# Tuning a minibinder against 5-hydroxyisourate hydrolase

The target is 5-hydroxyisourate hydrolase from Clupeocephala.

Target sequence: MTSADSSPLTTHVLNTGDGVPAAKMDVSLHRLESKLMIWNMLSVGTTNEDGRCSGLVSREAFSPGMYKLRFETGSYWERMGQNSFYPYVEVVFTITETEQRFHLPLLMSRFSYSTYRGS

Starting binder sequence: HSAREERLARIAHDRRMLRELQEEYDDLDADYRAYKARYGVDDGNLESLPPGLRANAEFYLGMLAGYRKVMANVRAALERDLQ

This is the structural model for those sequences.
């Protein structure tokens, strides 16, 4: 473990179709600007060899609101020489208690995806 | 880095990854156990459930199986390096 990750929001992408972590997948975090109904990008990253992406948002920047994670799953599959029904996946969620920790993994294949809220 | 050092690093990495995957699995499994207790779900007889309850149970089981598949592959790689 190269650093402590005290981030309030984490994700983990698993390619369960092939039984491996989804490495080198682009992921972005956005927060809804509710007055304008526009998604503001807060961060962008790429999953490491474990399928994890660090530093999505700091405690200081983590405020109540509606967020989305965008996973560039189509580009991931294209790089592997395969197609996917889903060109990308977005998971939209609401945060009200920012003092908690939120873990939002994505388990995916070329034809399906699932997520759940952990901690 | 020597071949020995590279092998030891892979072993350490795979052990950490299995631990982290197990923690995520256990968290999800605990949620599924709570679901089963709340709605009287029996894994051995999902076909007797109302469709909505069955769909949710199958959702949990599918995700747990996905974790097991990834963990099994990491475990196999770890076993090869430990030989």
């Amino acid at each position: 473990m190269t650093s402590a990750d005290s981030s309030p929001l984490t994700t983990h992408v698993l390619n369960t179709g092939d039984g491996v972590p989804a490495a080198k997948m682009d992921v972005s975090l956005h927060r809804l600007e509710s007055k304008l109904m526009i998604w503001n990008m807060l961060s962008v990253g790429t999953t490491n060899e474990d399928g994890r992406c660090s530093g999505l948002v700091s405690r200081e920047a983590f405020s109540p609101g509606m967020y989305k994670l965008r996973f560039e799953t189509g580009s991931y599959w294209e790089r592997m020489g395969q197609n996917s029904f889903y060109p990308y996946v977005e998971v939209v969620f609401t945060i009200t208690e920012t003092e908690q920790r939120f873990h939002l993994p994505l388990l995916m294949s070329r034809f399906s995806y699932s997520t759940y809220r952990g901690s | 880095h020597s071949a020995r050092e590279e092998r030891l690093a892979r072993i350490a990495h795979d052990r950490r990854m299995l631990r982290e995957l197990q923690e995520e699995y256990d968290d999800l499994d605990a949620d599924y156990r709570a679901y089963k207790a709340r709605y009287g779900v029996d894994d051995g007889n999902l076909e007797s459930l109302p469709p909505g309850l069955r769909a949710n149970a199958e959702f949990y089981l599918g995700m747990l199986a996905g974790y097991r598949k990834v963990m099994a592959n990491v475990r196999a790689a770890l076993e090869r390096d430990l030989q």

All structures and outcomes here are computed predictions, and none has been tested by experiment.

## The contact faces of the two helices

The first mutant changes the binder's aspartate 27 to tyrosine, tyrosine 67 to isoleucine and lysine 69 to threonine. Once these mutations are made, predicted binding falls far below that of the starting design, which remains the baseline. On helix 2, Tyr67 rests against target Leu14, Leu107 and Tyr116 and hydrogen bonds to Tyr116, while Lys69 bonds to the backbone of target Thr16 and Gly17. Their shorter replacements hardly reach the target, which probably outweighs the packing of Tyr27 against target Gly118.

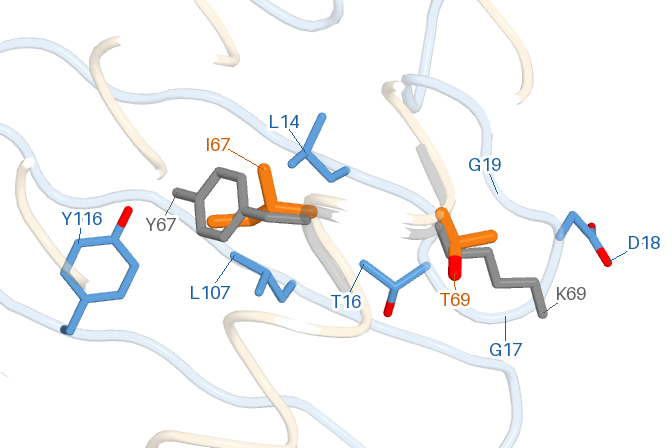
Tyrosine 67 to isoleucine and lysine 69 to threonine, with old side chains gray, new ones orange, and target residues including Leu14, Gly17 and Tyr116 blue. Throughout, dashed lines are the polar contacts of just the one model drawn; the text goes by what most predictions agree on, which may be fewer bonds.

Mutate glutamate 20 to serine, leucine 21 to threonine and glutamate 24 to serine, and you get a steep decline in predicted binding. In the baseline, both helix 1 glutamates form salt bridges with target Arg52, Glu24 hydrogen bonds to target His12 and His103, and Leu21 meets target Leu14. The mutant cannot be placed reliably, plausibly because small neutral side chains lack both charge and reach.

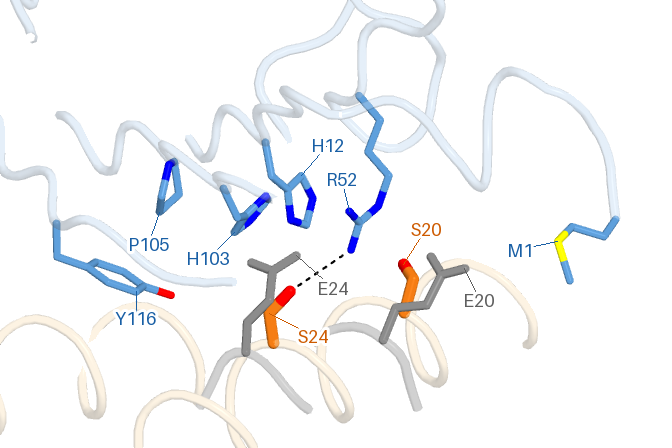
Glutamates 20 and 24 to serine, shown with target His12, Arg52 and His103.

For the mutant combining aspartate 27 to glutamate, leucine 28 to lysine and tyrosine 67 to phenylalanine, predicted affinity falls sharply. Its position on the target is uncertain. Baseline Leu28 and Tyr67 both touch target Tyr116, so adding a charge and removing a hydroxyl there may disturb one shared patch.

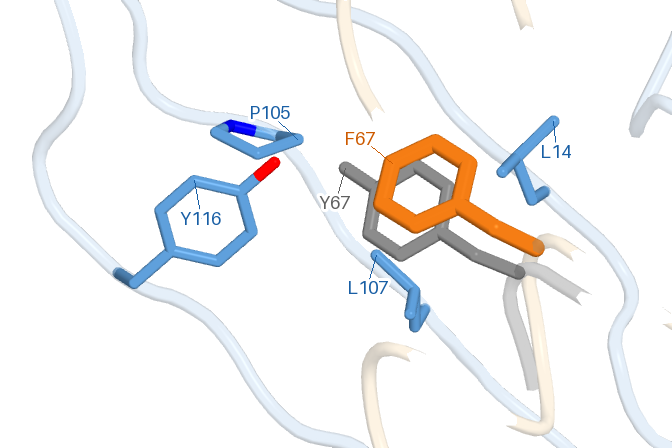
Tyrosine 67 to phenylalanine, shown with target Leu14, Leu107 and Tyr116.

Once leucine 28 alone is changed to aspartate, the modelled interaction weakens. Asp28 still touches target Tyr116 and even adds a hydrogen bond to it. That bond probably fails to repay the cost of stripping water from a carboxylate beside an aromatic ring.

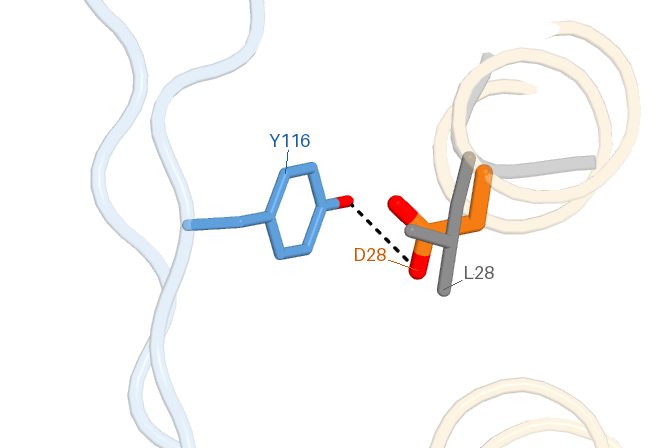
Leucine 28 to aspartate, beside target Tyr116.

## The acidic pair on helix 1

Change glutamate 20 to valine and glutamate 24 to isoleucine, and the result is a large drop in predicted binding. No dependable binding geometry emerges, even with Leu21 retained. Hydrocarbon side chains can neither pair with target Arg52 nor hydrogen bond to its neighboring histidines, suggesting that this patch needs polar partners.

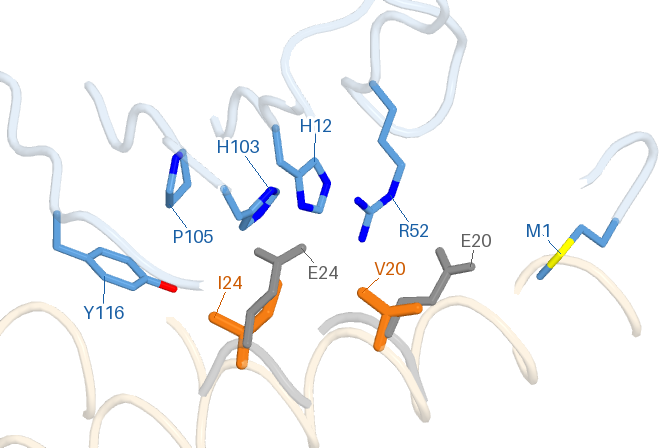
Glutamate 20 to valine and glutamate 24 to isoleucine, overlaid on the baseline pose with target His12, Arg52 and His103.

For the mutant with glutamate 20 to methionine, leucine 21 to isoleucine and glutamate 24 to aspartate, expected affinity is far below the baseline. Asp24 keeps its hydrogen bonds and salt bridge but loses its packing against the target histidines. Met20 touches target Asp50 and Arg52 without a salt bridge, and Ile21 loses target Leu14. Although binder Phe59 gains contact with target Tyr116, the poorer fit along helix 1 seems to dominate.

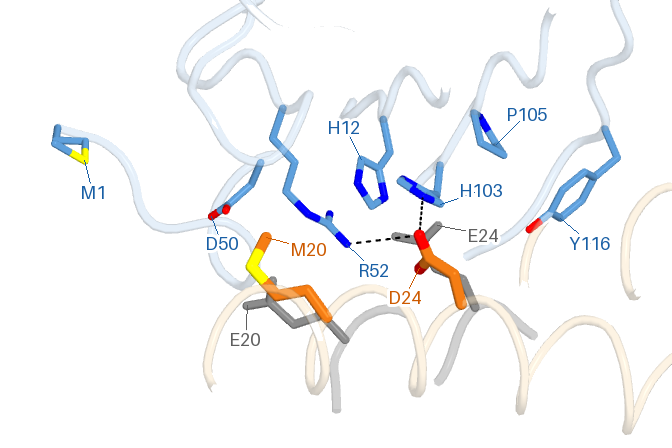
Glutamate 20 to methionine and glutamate 24 to aspartate, with target His12, Asp50, Arg52 and His103.

## Around target His12 and Tyr116

Once methionine 17 is changed to tyrosine, the predicted interaction strengthens, and this mutant becomes the baseline. Met17, on helix 1, leans only on target Pro21. Tyr17 spreads across target His12, Pro21 and Asp50, hydrogen bonding to His12 and the Asp50 backbone. A broad ring with a polar tip appears well suited to this partly polar surface.

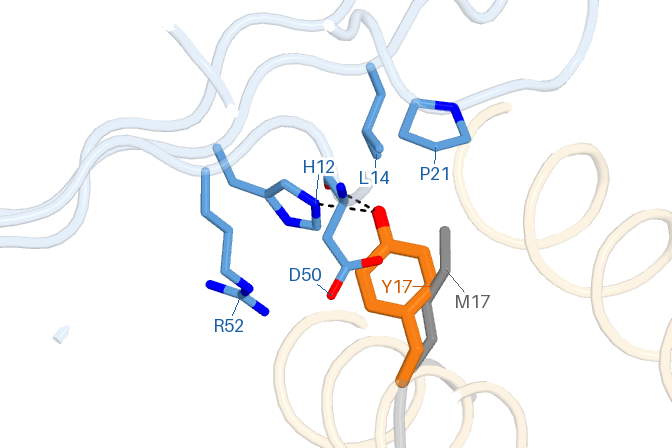
Methionine 17 to tyrosine, with target His12, Pro21 and Asp50.

Introduce leucine 28 to glutamine and phenylalanine 59 to arginine, and you get an improvement in predicted binding, so both are carried forward. Gln28 maintains contact with target Tyr116. On helix 2, Arg59 only grazes target Ser114, Thr115 and Tyr116, much as Phe59 grazes the first two, while binder Lys69 loses its bond to target Thr16. These contacts do not explain the gain.

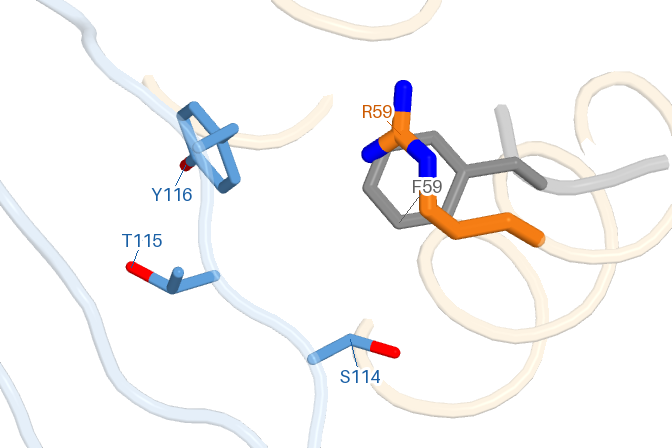
Phenylalanine 59 to arginine, with target Ser114, Thr115 and Tyr116.

For the mutant with tyrosine 17 to phenylalanine and glutamate 20 to aspartate, computed affinity falls. Phe17 covers the same target residues as tyrosine but lacks its hydrogen bonds. Asp20 keeps the salt bridge to target Arg52 and loses contact with target Thr2. The missing hydroxyl is a likely cause, though the shorter acid may contribute.

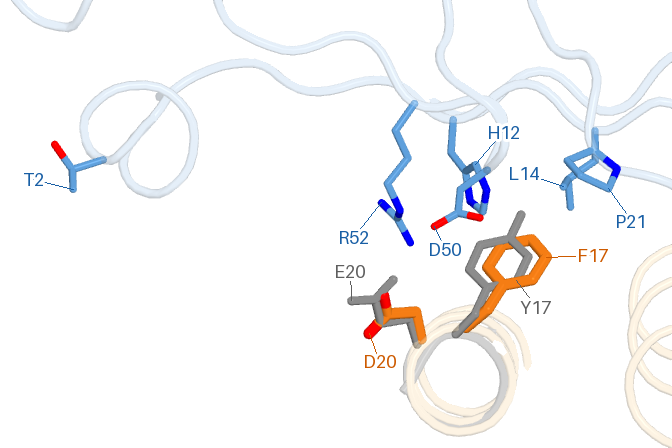
Tyrosine 17 to phenylalanine and glutamate 20 to aspartate, with target His12, Asp50 and Arg52.

Once tyrosine 17 is changed to methionine and tyrosine 67 to phenylalanine, the modelled interaction is undermined. Met17 touches target Pro21 and Asp50 but gives up His12 and the hydrogen bonds. Phe67 preserves its packing but cannot bond to target Tyr116. Either loss could matter, and new packing between binder Glu20 and target Arg52 evidently does not compensate.

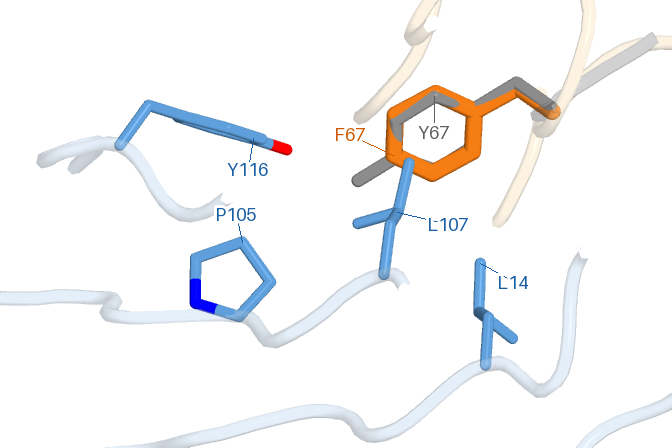
Tyrosine 67 to phenylalanine, among target Leu14, Pro105, Leu107 and Tyr116.

Mutate tyrosine 17 to arginine, and what follows is a large decline in predicted binding. Arg17 forms a salt bridge with target Asp50 and bonds to the backbone of target Glu49, a residue that binder His13 now also touches. However, the ring's contacts with target His12 and Pro21 disappear. Complementary charge seems a poor substitute for that fit.

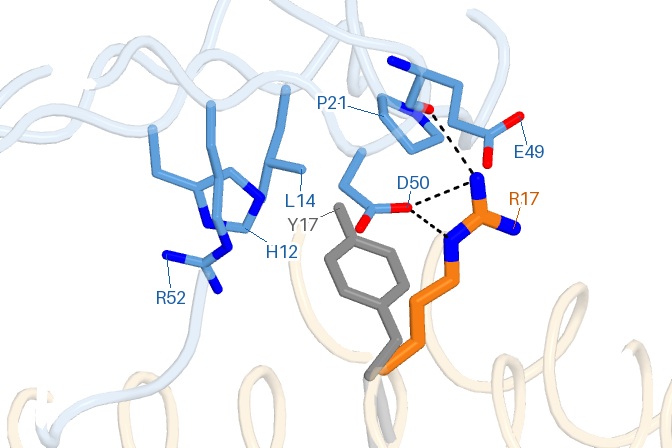
Tyrosine 17 to arginine, with target His12, Pro21, Glu49 and Asp50.

## The target's C-terminal loop and the central contacts

For the methionine 63 to valine mutant, predicted affinity stays about level, and the baseline keeps methionine. Met63, on helix 2, reaches target Leu107, Ser114 and Tyr116, whereas Val63 retains only Tyr116. Binder Lys69 meanwhile regains its bond to the target Thr16 backbone. The changes may cancel, or methionine's extra reach may matter little.

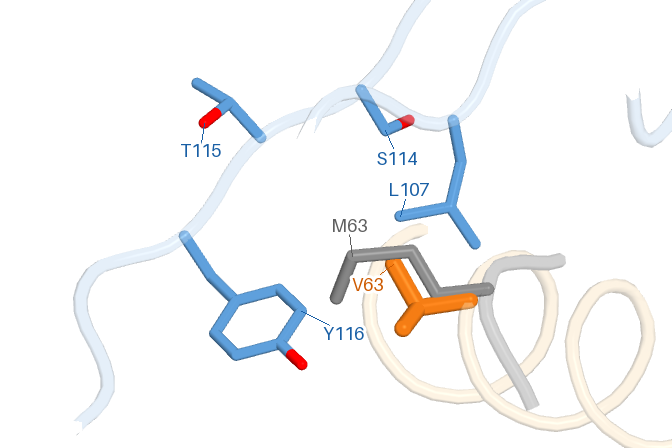
Methionine 63 to valine, with target Leu107, Ser114 and Tyr116.

Once aspartate 14 is changed to tyrosine, glutamine 28 to leucine and aspartate 31 to glutamine, the predicted interaction strengthens, and all three helix 1 mutations enter the baseline. Unlike Asp31, Gln31 hydrogen bonds to the backbone of target Arg117. Leu28 again offers target Tyr116 a nonpolar surface, while neither residue at position 14 makes lasting contact. The new bond and the leucine are plausible contributors, but their effects cannot be separated.

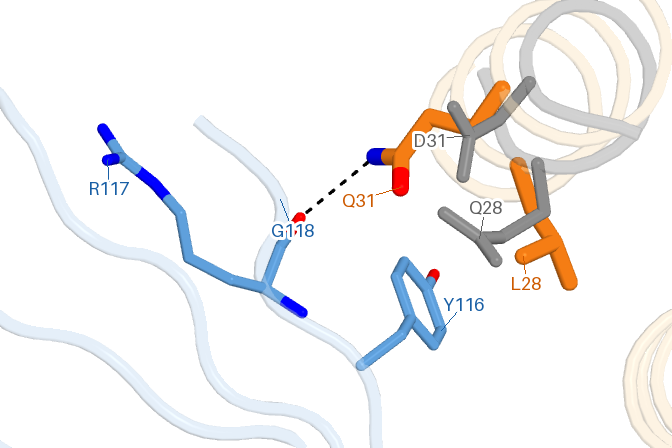
Glutamine 28 to leucine and aspartate 31 to glutamine, with target Tyr116, Arg117 and Gly118.

Change glutamate 20 to proline, and you get a decline in computed binding. Pro20 still touches target Arg52 but forms no salt bridge, and neighboring binder Leu21 loses target Leu14. Proline lacks the backbone hydrogen that helps hold a helix together, so local distortion may add to the loss of charge.

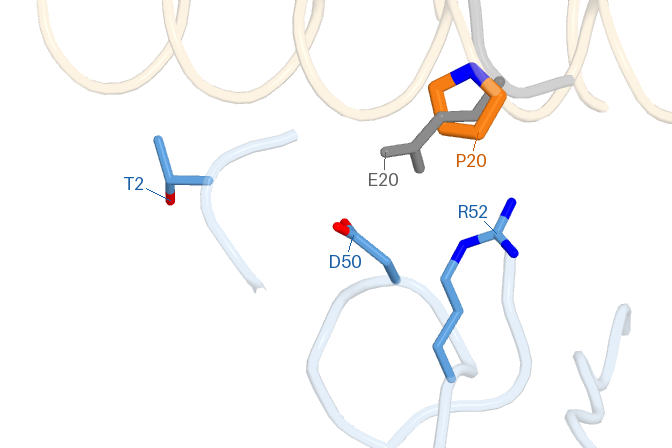
Glutamate 20 to proline, with target Thr2, Asp50 and Arg52.

For the mutant with leucine 28 to glutamine and glutamine 31 to asparagine, expected affinity falls below the baseline. Gln28 still meets target Tyr116, but Asn31 loses the bond to target Arg117. Asparagine has the same amide on a shorter arm, which suggests that reach matters, although position 28 may share responsibility.

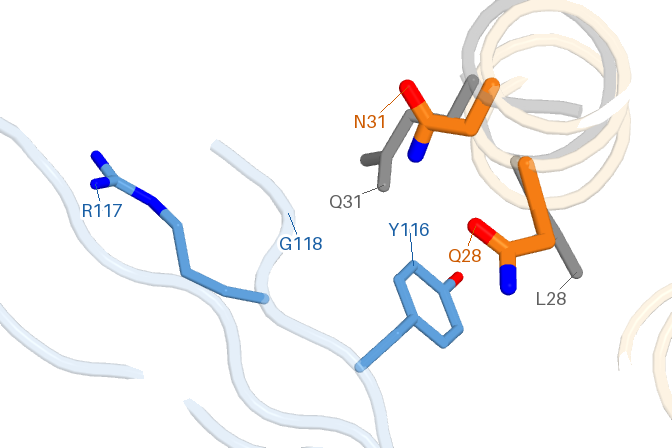
Leucine 28 to glutamine and glutamine 31 to asparagine, with target Tyr116, Arg117 and Gly118.

Once arginine 59 is changed to serine and tyrosine 67 to valine, the predicted interaction weakens. In this baseline, Arg59 hydrogen bonds to the backbone of target Thr115, whereas Ser59 merely brushes target Ser114. Val67 loses target Tyr116 and scarcely reaches the target leucines. Both replacements seem too short to maintain the contacts of helix 2.

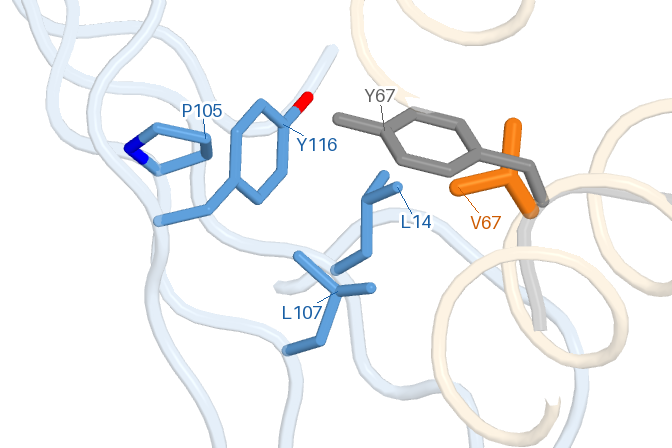
Tyrosine 67 to valine, with target Leu14, Leu107 and Tyr116.

## The whole interface

The best design differs from the start by aspartate 14 to tyrosine, methionine 17 to tyrosine, aspartate 31 to glutamine and phenylalanine 59 to arginine. It is predicted to bind far better, with a confidently modelled interface.

Final binder sequence: HSAREERLARIAHYRRYLRELQEEYDDLDAQYRAYKARYGVDDGNLESLPPGLRANAERYLGMLAGYRKVMANVRAALERDLQ

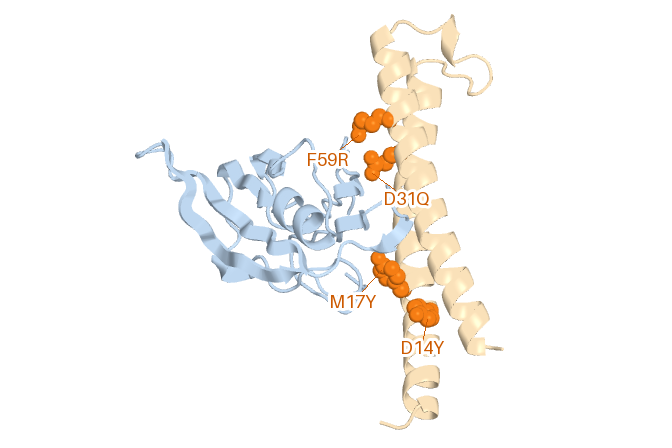
The final complex, with the target pale blue, the binder pale orange and side chains that differ from the start as orange spheres.

On helix 1, the predictions favor tyrosine at position 17, where ring and hydroxyl together engage the surface around target His12, Pro21 and Asp50. This is the only gain traced to a single mutation. They also favor glutamates at 20 and 24 facing target Arg52 and the histidines, with Leu21 against target Leu14. Toward the target's C-terminal loop, the preferred combination has an uncharged residue at 28, leucine in the best design, and long polar side chains at 31 and 59 that reach the target backbone.

On helix 2, the predictions favor keeping Tyr67 against the target leucines and Tyr116, and Lys69 near target Gly17, though this evidence comes from combined mutations. Position 63 tolerates valine. Binder His13, Val70 and Asn73 also make contacts but remain untested.

The changes to avoid, by these predictions, are removing the acidic pair, shrinking the central side chains, dropping the hydroxyls at 17 and 67, and placing arginine at 17, proline at 20 or aspartate at 28. A new hydrogen bond or salt bridge must be weighed against the fit it replaces.